# A nanobody against a bacterial metallopeptidase family protein

The surface this nanobody covers, on a bacterial metallopeptidase family protein, is made of helices and the loops beside them. Glutamates and aspartates are spread across it, mixed with histidines and a short run of largely nonpolar loop residues.

Target sequence: MNRTGFEKLVDQAIRELPREFRKKLSNVVVMVEASPSDELLDELEVPPGDTLFGLYEGTPLTERGFESPLYPDRIRIFQDPIEEECENEDEIKEEIKTTIVHEVAHFFGLDDDYLETLGY

Starting nanobody sequence: EVQLLESGGGEVQPGGSLRLSCAASGFVFRRARMSWYRQAPGKQREWVSVIFRVGRTRYAESVKGRFTISRDNAKNTLYLQMSSLRAEDTAVYYCAKSSYPVGGFETYWGQGTLVTVKP

All structures and effects described here come from computed predictions of the complex rather than from measurement. Residues are numbered sequentially along each chain, without an antibody numbering scheme. Every edit is made in the binder, and each design is compared with its parent, the best design up to that point.

1. R56L replaces a CDR2 arginine that lies against target residues Glu85 to Glu87, hydrogen-bonds to the Glu85 backbone and forms salt bridges with Glu87 and Glu91. The predicted direction for binding is downward, and the parent stays. The variant cannot be placed reliably, but leucine probably suffers from offering these acids neither charge nor hydrogen bonds.

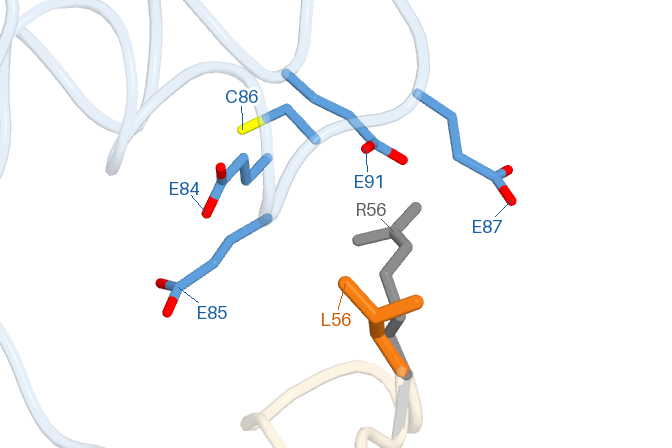
R56L is laid onto the parent's pose, with the old side chain gray, the new one orange and target Glu84, Glu85, Cys86, Glu87 and Glu91 blue. These views use one predicted model apiece and draw its polar contacts as dashes; the text follows the consensus of the predictions, so the two can differ.

2. R58Y changes a CDR2 arginine that only grazes target Glu84. The edit is expected to weaken binding greatly and is dropped. No dependable pose emerges, and so faint an original contact does not explain the loss, although longer-range attraction to the acidic surface may contribute.

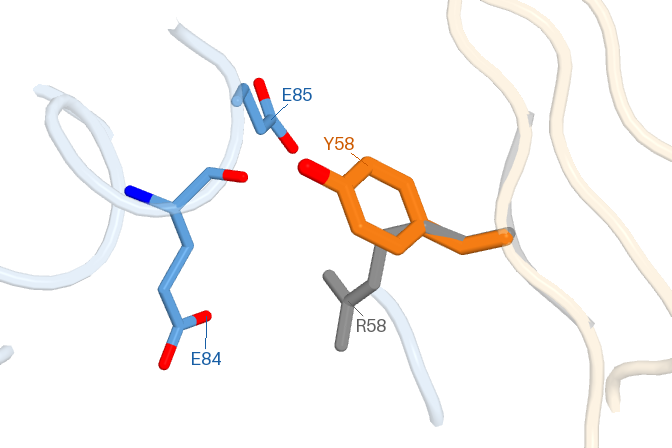
R58Y is laid onto the parent's pose beside target Glu84 and Glu85.

3. R33Y and V102G come together. Binder Arg33, in CDR1, forms a salt bridge with target Asp50, while binder Val102, in CDR3, rests against target His102 and Glu103. Per the model, binding moves sharply downward, and neither edit is kept. The variant's placement is uncertain. A lost charge pair, a more flexible CDR3 or both could be responsible.

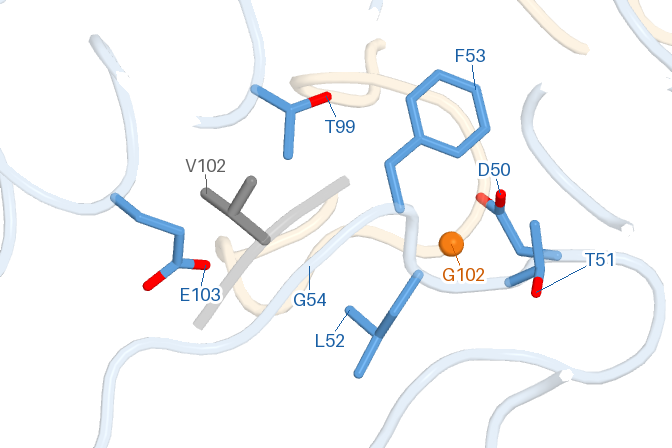
V102G is laid onto the parent's pose among target Asp50 to Gly54, Thr99 and Glu103.

4. P101V and V102G alter adjacent CDR3 residues. The proline contacts target Leu52 and Phe53 and shares a backbone hydrogen bond with the latter, and the valine meets target His102 and Glu103. As far as predicted binding goes, the pair is detrimental, and the parent stands. There is no trustworthy pose to inspect. Removing proline and adding glycine may loosen the loop, but neither edit can be blamed alone.

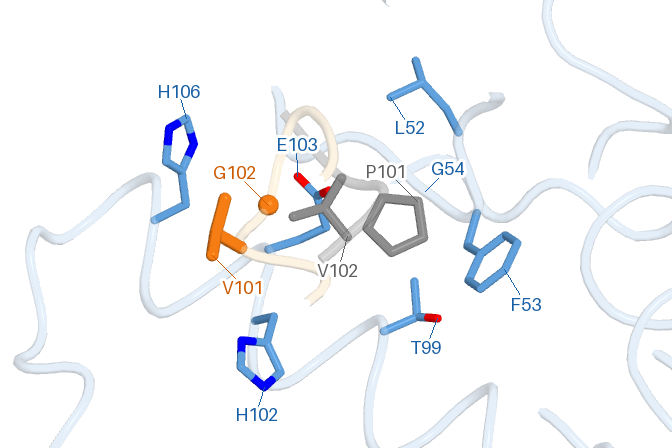
P101V and V102G are shown with target residues including Leu52, Phe53, His102 and Glu103.

5. V28T and F52N replace a CDR1 valine lying against target Glu116 and a CDR2 phenylalanine lying against target Glu85. The variant is predicted to gain affinity and becomes the parent. Thr28 only brushes Glu116, while Asn52 keeps contact with Glu85. Binder Arg58 gains a hydrogen bond to the backbone of target Gly49, and the binder's Gly104 backbone gains one to target His106, although binder Arg31 and Arg56 each lose a salt bridge. Polar side chains plausibly suit these acidic neighbours better, but the credit belongs to the pair.

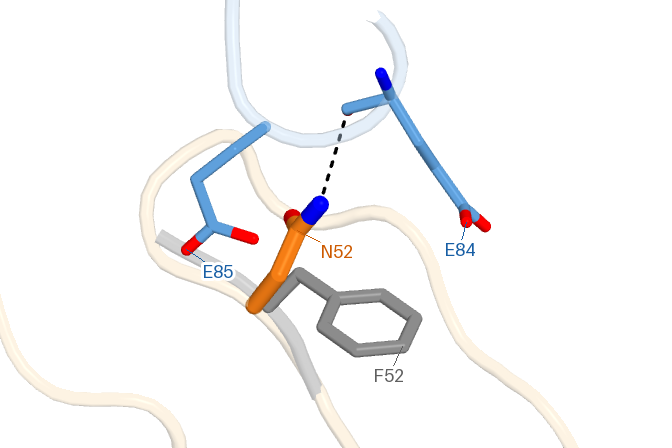
F52N is shown near target Glu84 and Glu85, with the old binder laid onto the new pose.

6. S98Y replaces a CDR3 serine that hydrogen-bonds to target Asp50. The computed direction for binding is steeply downward, and serine stays. No reliable pose is found. The likely difficulty is size, since tyrosine carries its hydroxyl at the far end of a bulky ring.

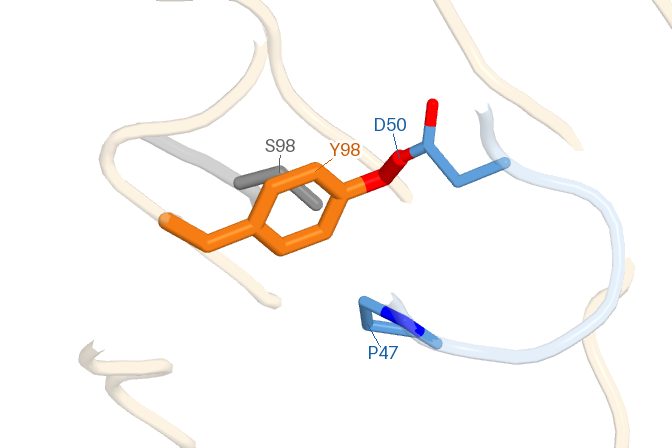
S98Y is shown with target Pro47 and Asp50.

7. Y100R changes a CDR3 tyrosine nestled against target Phe53, Thr98, Thr99 and His102, with hydrogen bonds to Glu95 and Thr99. The edit is expected to weaken binding and is set aside. Arg100 merely skims target Phe53, and contacts gained by binder Thr28 and Arg31 come with losses elsewhere. This partly nonpolar site appears to prefer a ring and hydroxyl to an added positive charge.

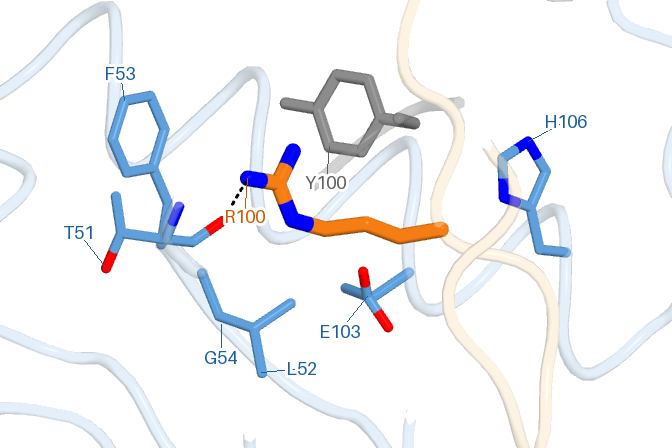
Y100R is shown near target Thr51 to Gly54, Glu103 and His106, with the old binder laid onto the new pose.

8. S98E puts glutamate in place of the CDR3 serine bonded to target Asp50. Modelled binding falls far below the parent's, so the edit is discarded. The pose is unresolved, but repulsion from Asp50 is plausible. Taken with S98Y, the result suggests that this position needs a small side chain, perhaps one that can donate a hydrogen bond.

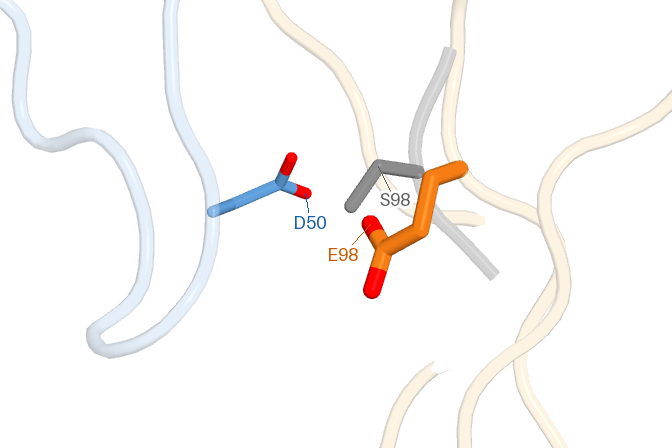
S98E is shown with target Asp50.

9. V54F enlarges a CDR2 valine that has only glancing contact with target Glu84, Glu85 and Glu87. For predicted binding, the edit is beneficial, and it is carried forward. Phe54 lies against target Glu91 and Glu95, and the binder shifts its pose. Binder Arg31 regains its salt bridge with target Glu116, and framework Tyr37 and Gln44 gain contacts with target Asp50 and Pro48 respectively, while some other contacts lapse. The ring probably covers the nonpolar stems of the helical glutamates, though the shift itself may supply part of the gain.

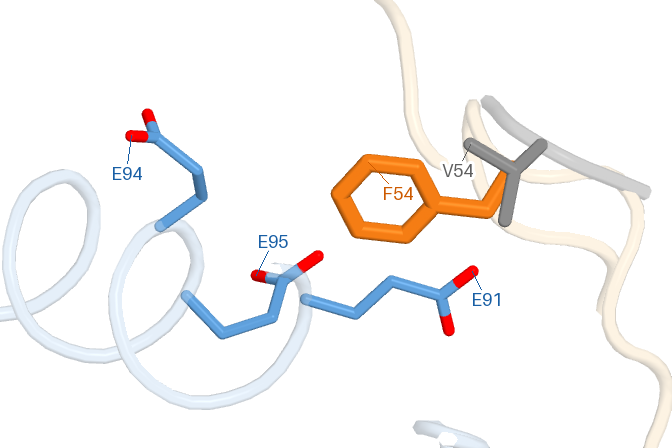
V54F is shown near target Glu91, Glu94 and Glu95, with the old binder laid onto the new pose.

10. S99Y replaces a CDR3 serine that makes no lasting contact with the target. The variant is predicted to gain affinity and becomes the parent. Tyr99 settles against target His102, and binder Arg53 adds a hydrogen bond to the backbone of target Glu94. Binder residues 101 to 103 give up some contacts, including backbone hydrogen bonds to target Phe53 and Gly54. The new packing on the histidine may outweigh those losses.

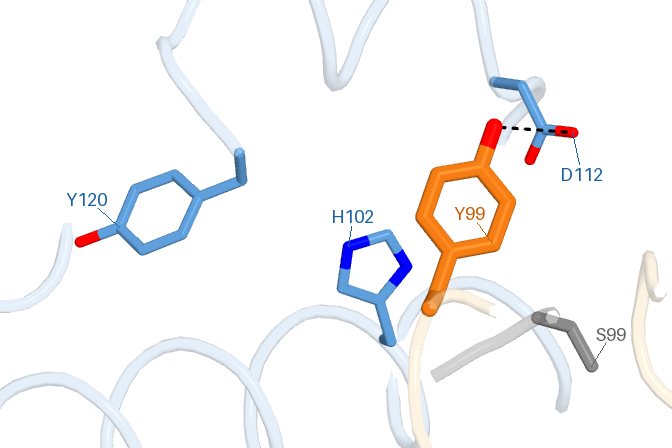
S99Y is shown with target His102, Asp112 and Tyr120.

11. R58P removes a CDR2 arginine that now rests on target Glu84 and Glu85 and forms a salt bridge with the latter. The predicted direction for binding is downward, and arginine is retained. Pro58 still touches Glu85 but cannot pair with its charge. Since tyrosine also loses ground here, positive charge is the likely requirement.

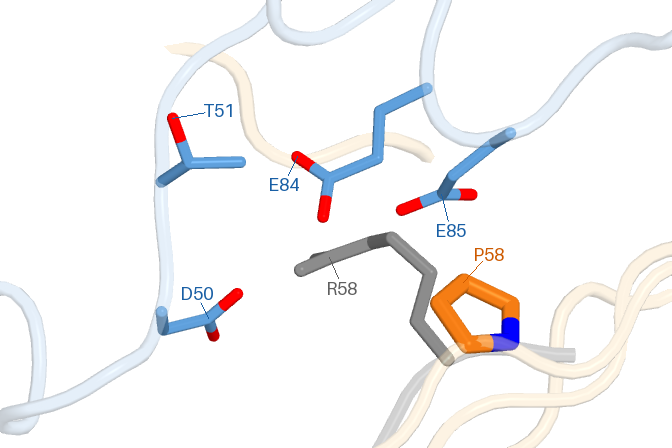
R58P is shown with target Asp50, Thr51, Glu84 and Glu85.

12. F105K changes a CDR3 phenylalanine that lies on the target loop around Pro47 in the starting design but has no stable contact in the parent. The edit is expected to leave binding about as it is, and the parent stays. Lys105 only grazes target His106, so the position seems peripheral in this pose.

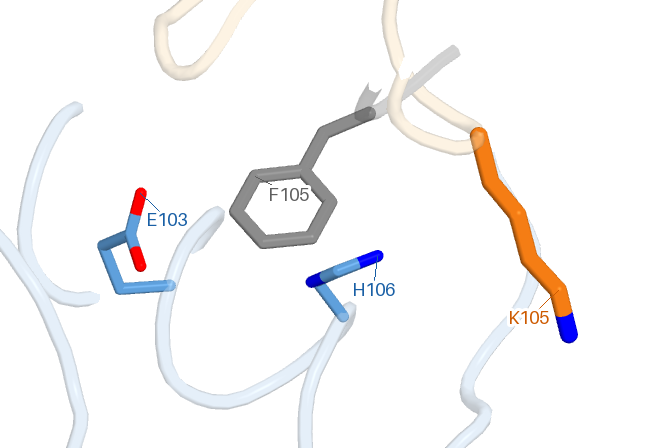
F105K is shown with target Glu103 and His106.

13. R33N shortens the CDR1 arginine whose salt bridge is now with target Glu85. Per the model, binding moves far downward, and the edit is rejected. Asn33 makes only faint contact with target Phe53 and Glu95. It probably lacks both the reach and the charge needed here, a reading consistent with the earlier design containing R33Y.

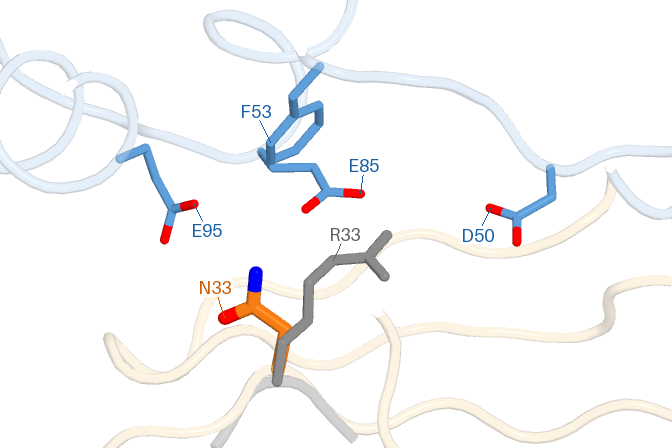
R33N is shown with target Asp50, Phe53, Glu85 and Glu95.

14. R56N and F105L come together. In CDR2, Arg56 contacts target Glu85 and forms salt bridges with Glu87 and Glu91, while Phe105 in CDR3 has no regular partner. As far as computed binding goes, the pair is neutral, and it is not adopted. Asn56 touches target Glu87 and hydrogen-bonds to Glu91 and the Glu85 backbone, and Leu105 remains unengaged. The hydrogen bonds may stand in for the salt bridges.

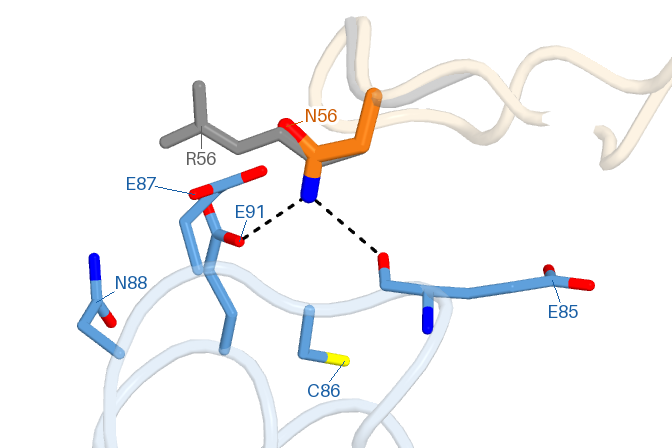
R56N is shown with target Glu85 to Asn88 and Glu91.

15. Y99V replaces the CDR3 tyrosine resting on target His102. The variant is predicted to keep roughly the affinity of the parent, which stays. Val99 also meets His102, and binder Pro101 and Val102 recover contacts with target Phe53 and Glu103 respectively. The advantage over serine therefore seems to come from packing that does not require an aromatic ring.

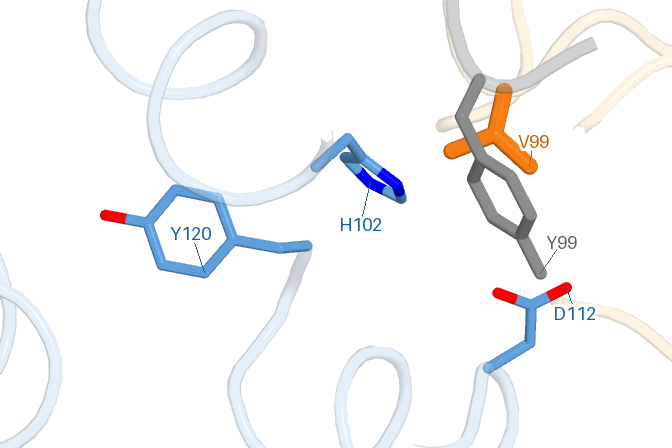
Y99V is shown with target His102, Asp112 and Tyr120.

16. R53N changes a CDR2 arginine that forms a salt bridge with target Glu95 and hydrogen-bonds to Thr98 and the Glu94 backbone. The modelled direction for binding is downward, and the parent stands. Asn53 scarcely reaches Glu95, which suggests that a short, neutral amide cannot maintain this network.

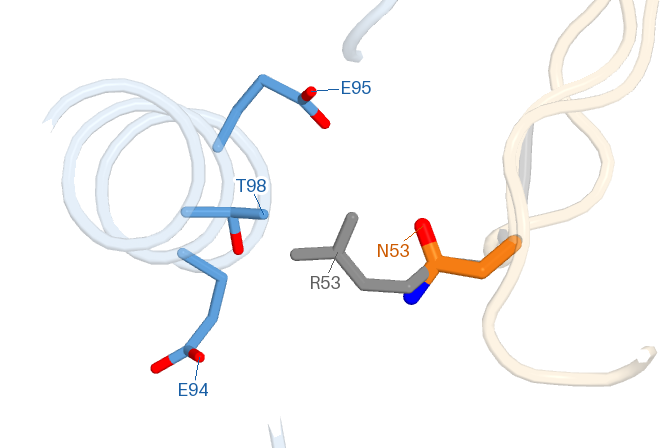
R53N is shown with target Glu94, Glu95 and Thr98.

17. R56N, now alone, replaces the CDR2 arginine paired with target Glu87 and Glu91. The edit is expected to leave binding essentially unchanged and is not carried forward. Asn56 again touches Glu87 and hydrogen-bonds to Glu91 and the Glu85 backbone. Set beside R56L, this implies that hydrogen bonding matters more here than charge, although leucine is tested in a different parent.

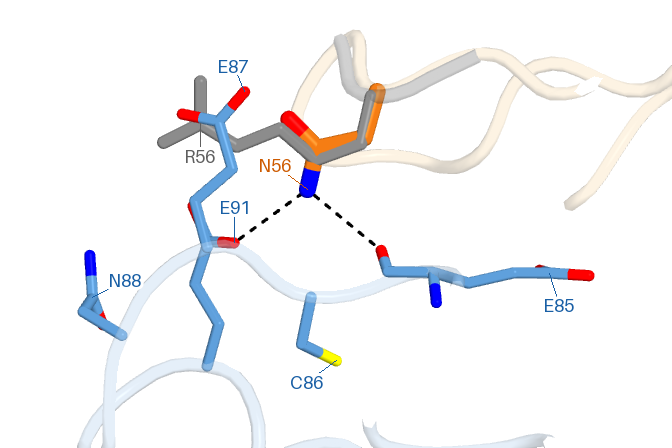
R56N is shown among target Glu85, Cys86, Glu87, Asn88 and Glu91.

18. F54R exchanges the CDR2 ring lying on target Glu91 and Glu95 for arginine. Relative to the parent, computed binding drops steeply, and phenylalanine stays. Arg54 touches Glu91 and forms a salt bridge with Glu95, but the pose shifts. Binder Arg33 and Asn52 gain contacts with target Glu85, while framework Tyr37 and Trp47 lose their packing against target Asp50, and Trp47 loses its backbone hydrogen bond to target Pro48. The new charge pair apparently cannot repay the loss of the ring and these framework contacts.

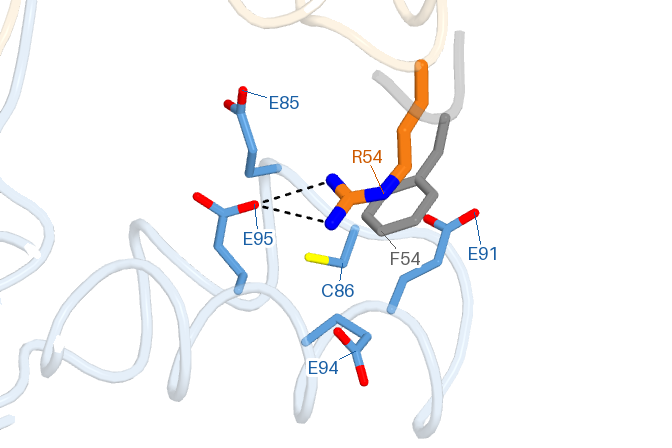
F54R is shown with target Glu85, Cys86, Glu91, Glu94 and Glu95.

19. R53T puts threonine in place of the CDR2 arginine that engages target Glu94, Glu95 and Thr98. In terms of predicted binding, the edit is detrimental, and it is not kept. Thr53 makes no persistent contact with the target. As with asparagine, the probable cause is lost length and charge.

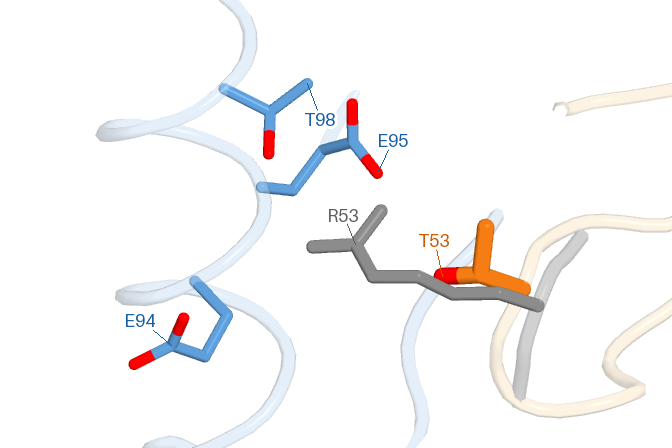
R53T is shown with target Glu94, Glu95 and Thr98.

The best overall is design 10, which carries V28T, F52N, V54F and S99Y and is predicted to bind far better than the starting nanobody.

Final sequence: EVQLLESGGGEVQPGGSLRLSCAASGFTFRRARMSWYRQAPGKQREWVSVINRFGRTRYAESVKGRFTISRDNAKNTLYLQMSSLRAEDTAVYYCAKSYYPVGGFETYWGQGTLVTVKP

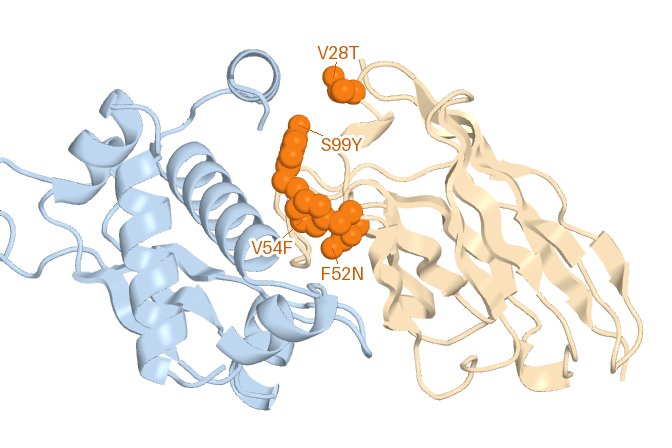
The whole final complex is shown with the target pale blue, the binder pale orange and the side chains that differ from the start as orange spheres.

Against this target, the predictions favor arginines that reach particular acids: binder Arg33 and Arg58 at target Glu85, and binder Arg53 at target Glu95. Binder position 56 accepts either arginine or asparagine as a hydrogen-bond donor. Packing is favored from phenylalanine at binder position 54, against target Glu91 and Glu95, and from tyrosine or valine at binder position 99, against target His102. Threonine at binder position 28 and asparagine at 52 are favored as a pair, while framework Tyr37, Gln44 and Trp47 cover the target loop from Pro47 to Asp50. Binder Ser98 and Tyr100 are preferred to the replacements tried, although those comparisons precede the change of pose and neither is a prominent contact in the final complex. Binder position 105 tolerates lysine or leucine.

The predictions disfavor replacing the binder's arginines at 33, 53 or 58, putting leucine at 56, placing a bulky or acidic residue at 98, and combining P101V with V102G. They also caution against adding positive charge simply because the target is acidic, since arginine fares worse than the aromatic ring at both binder positions 54 and 100.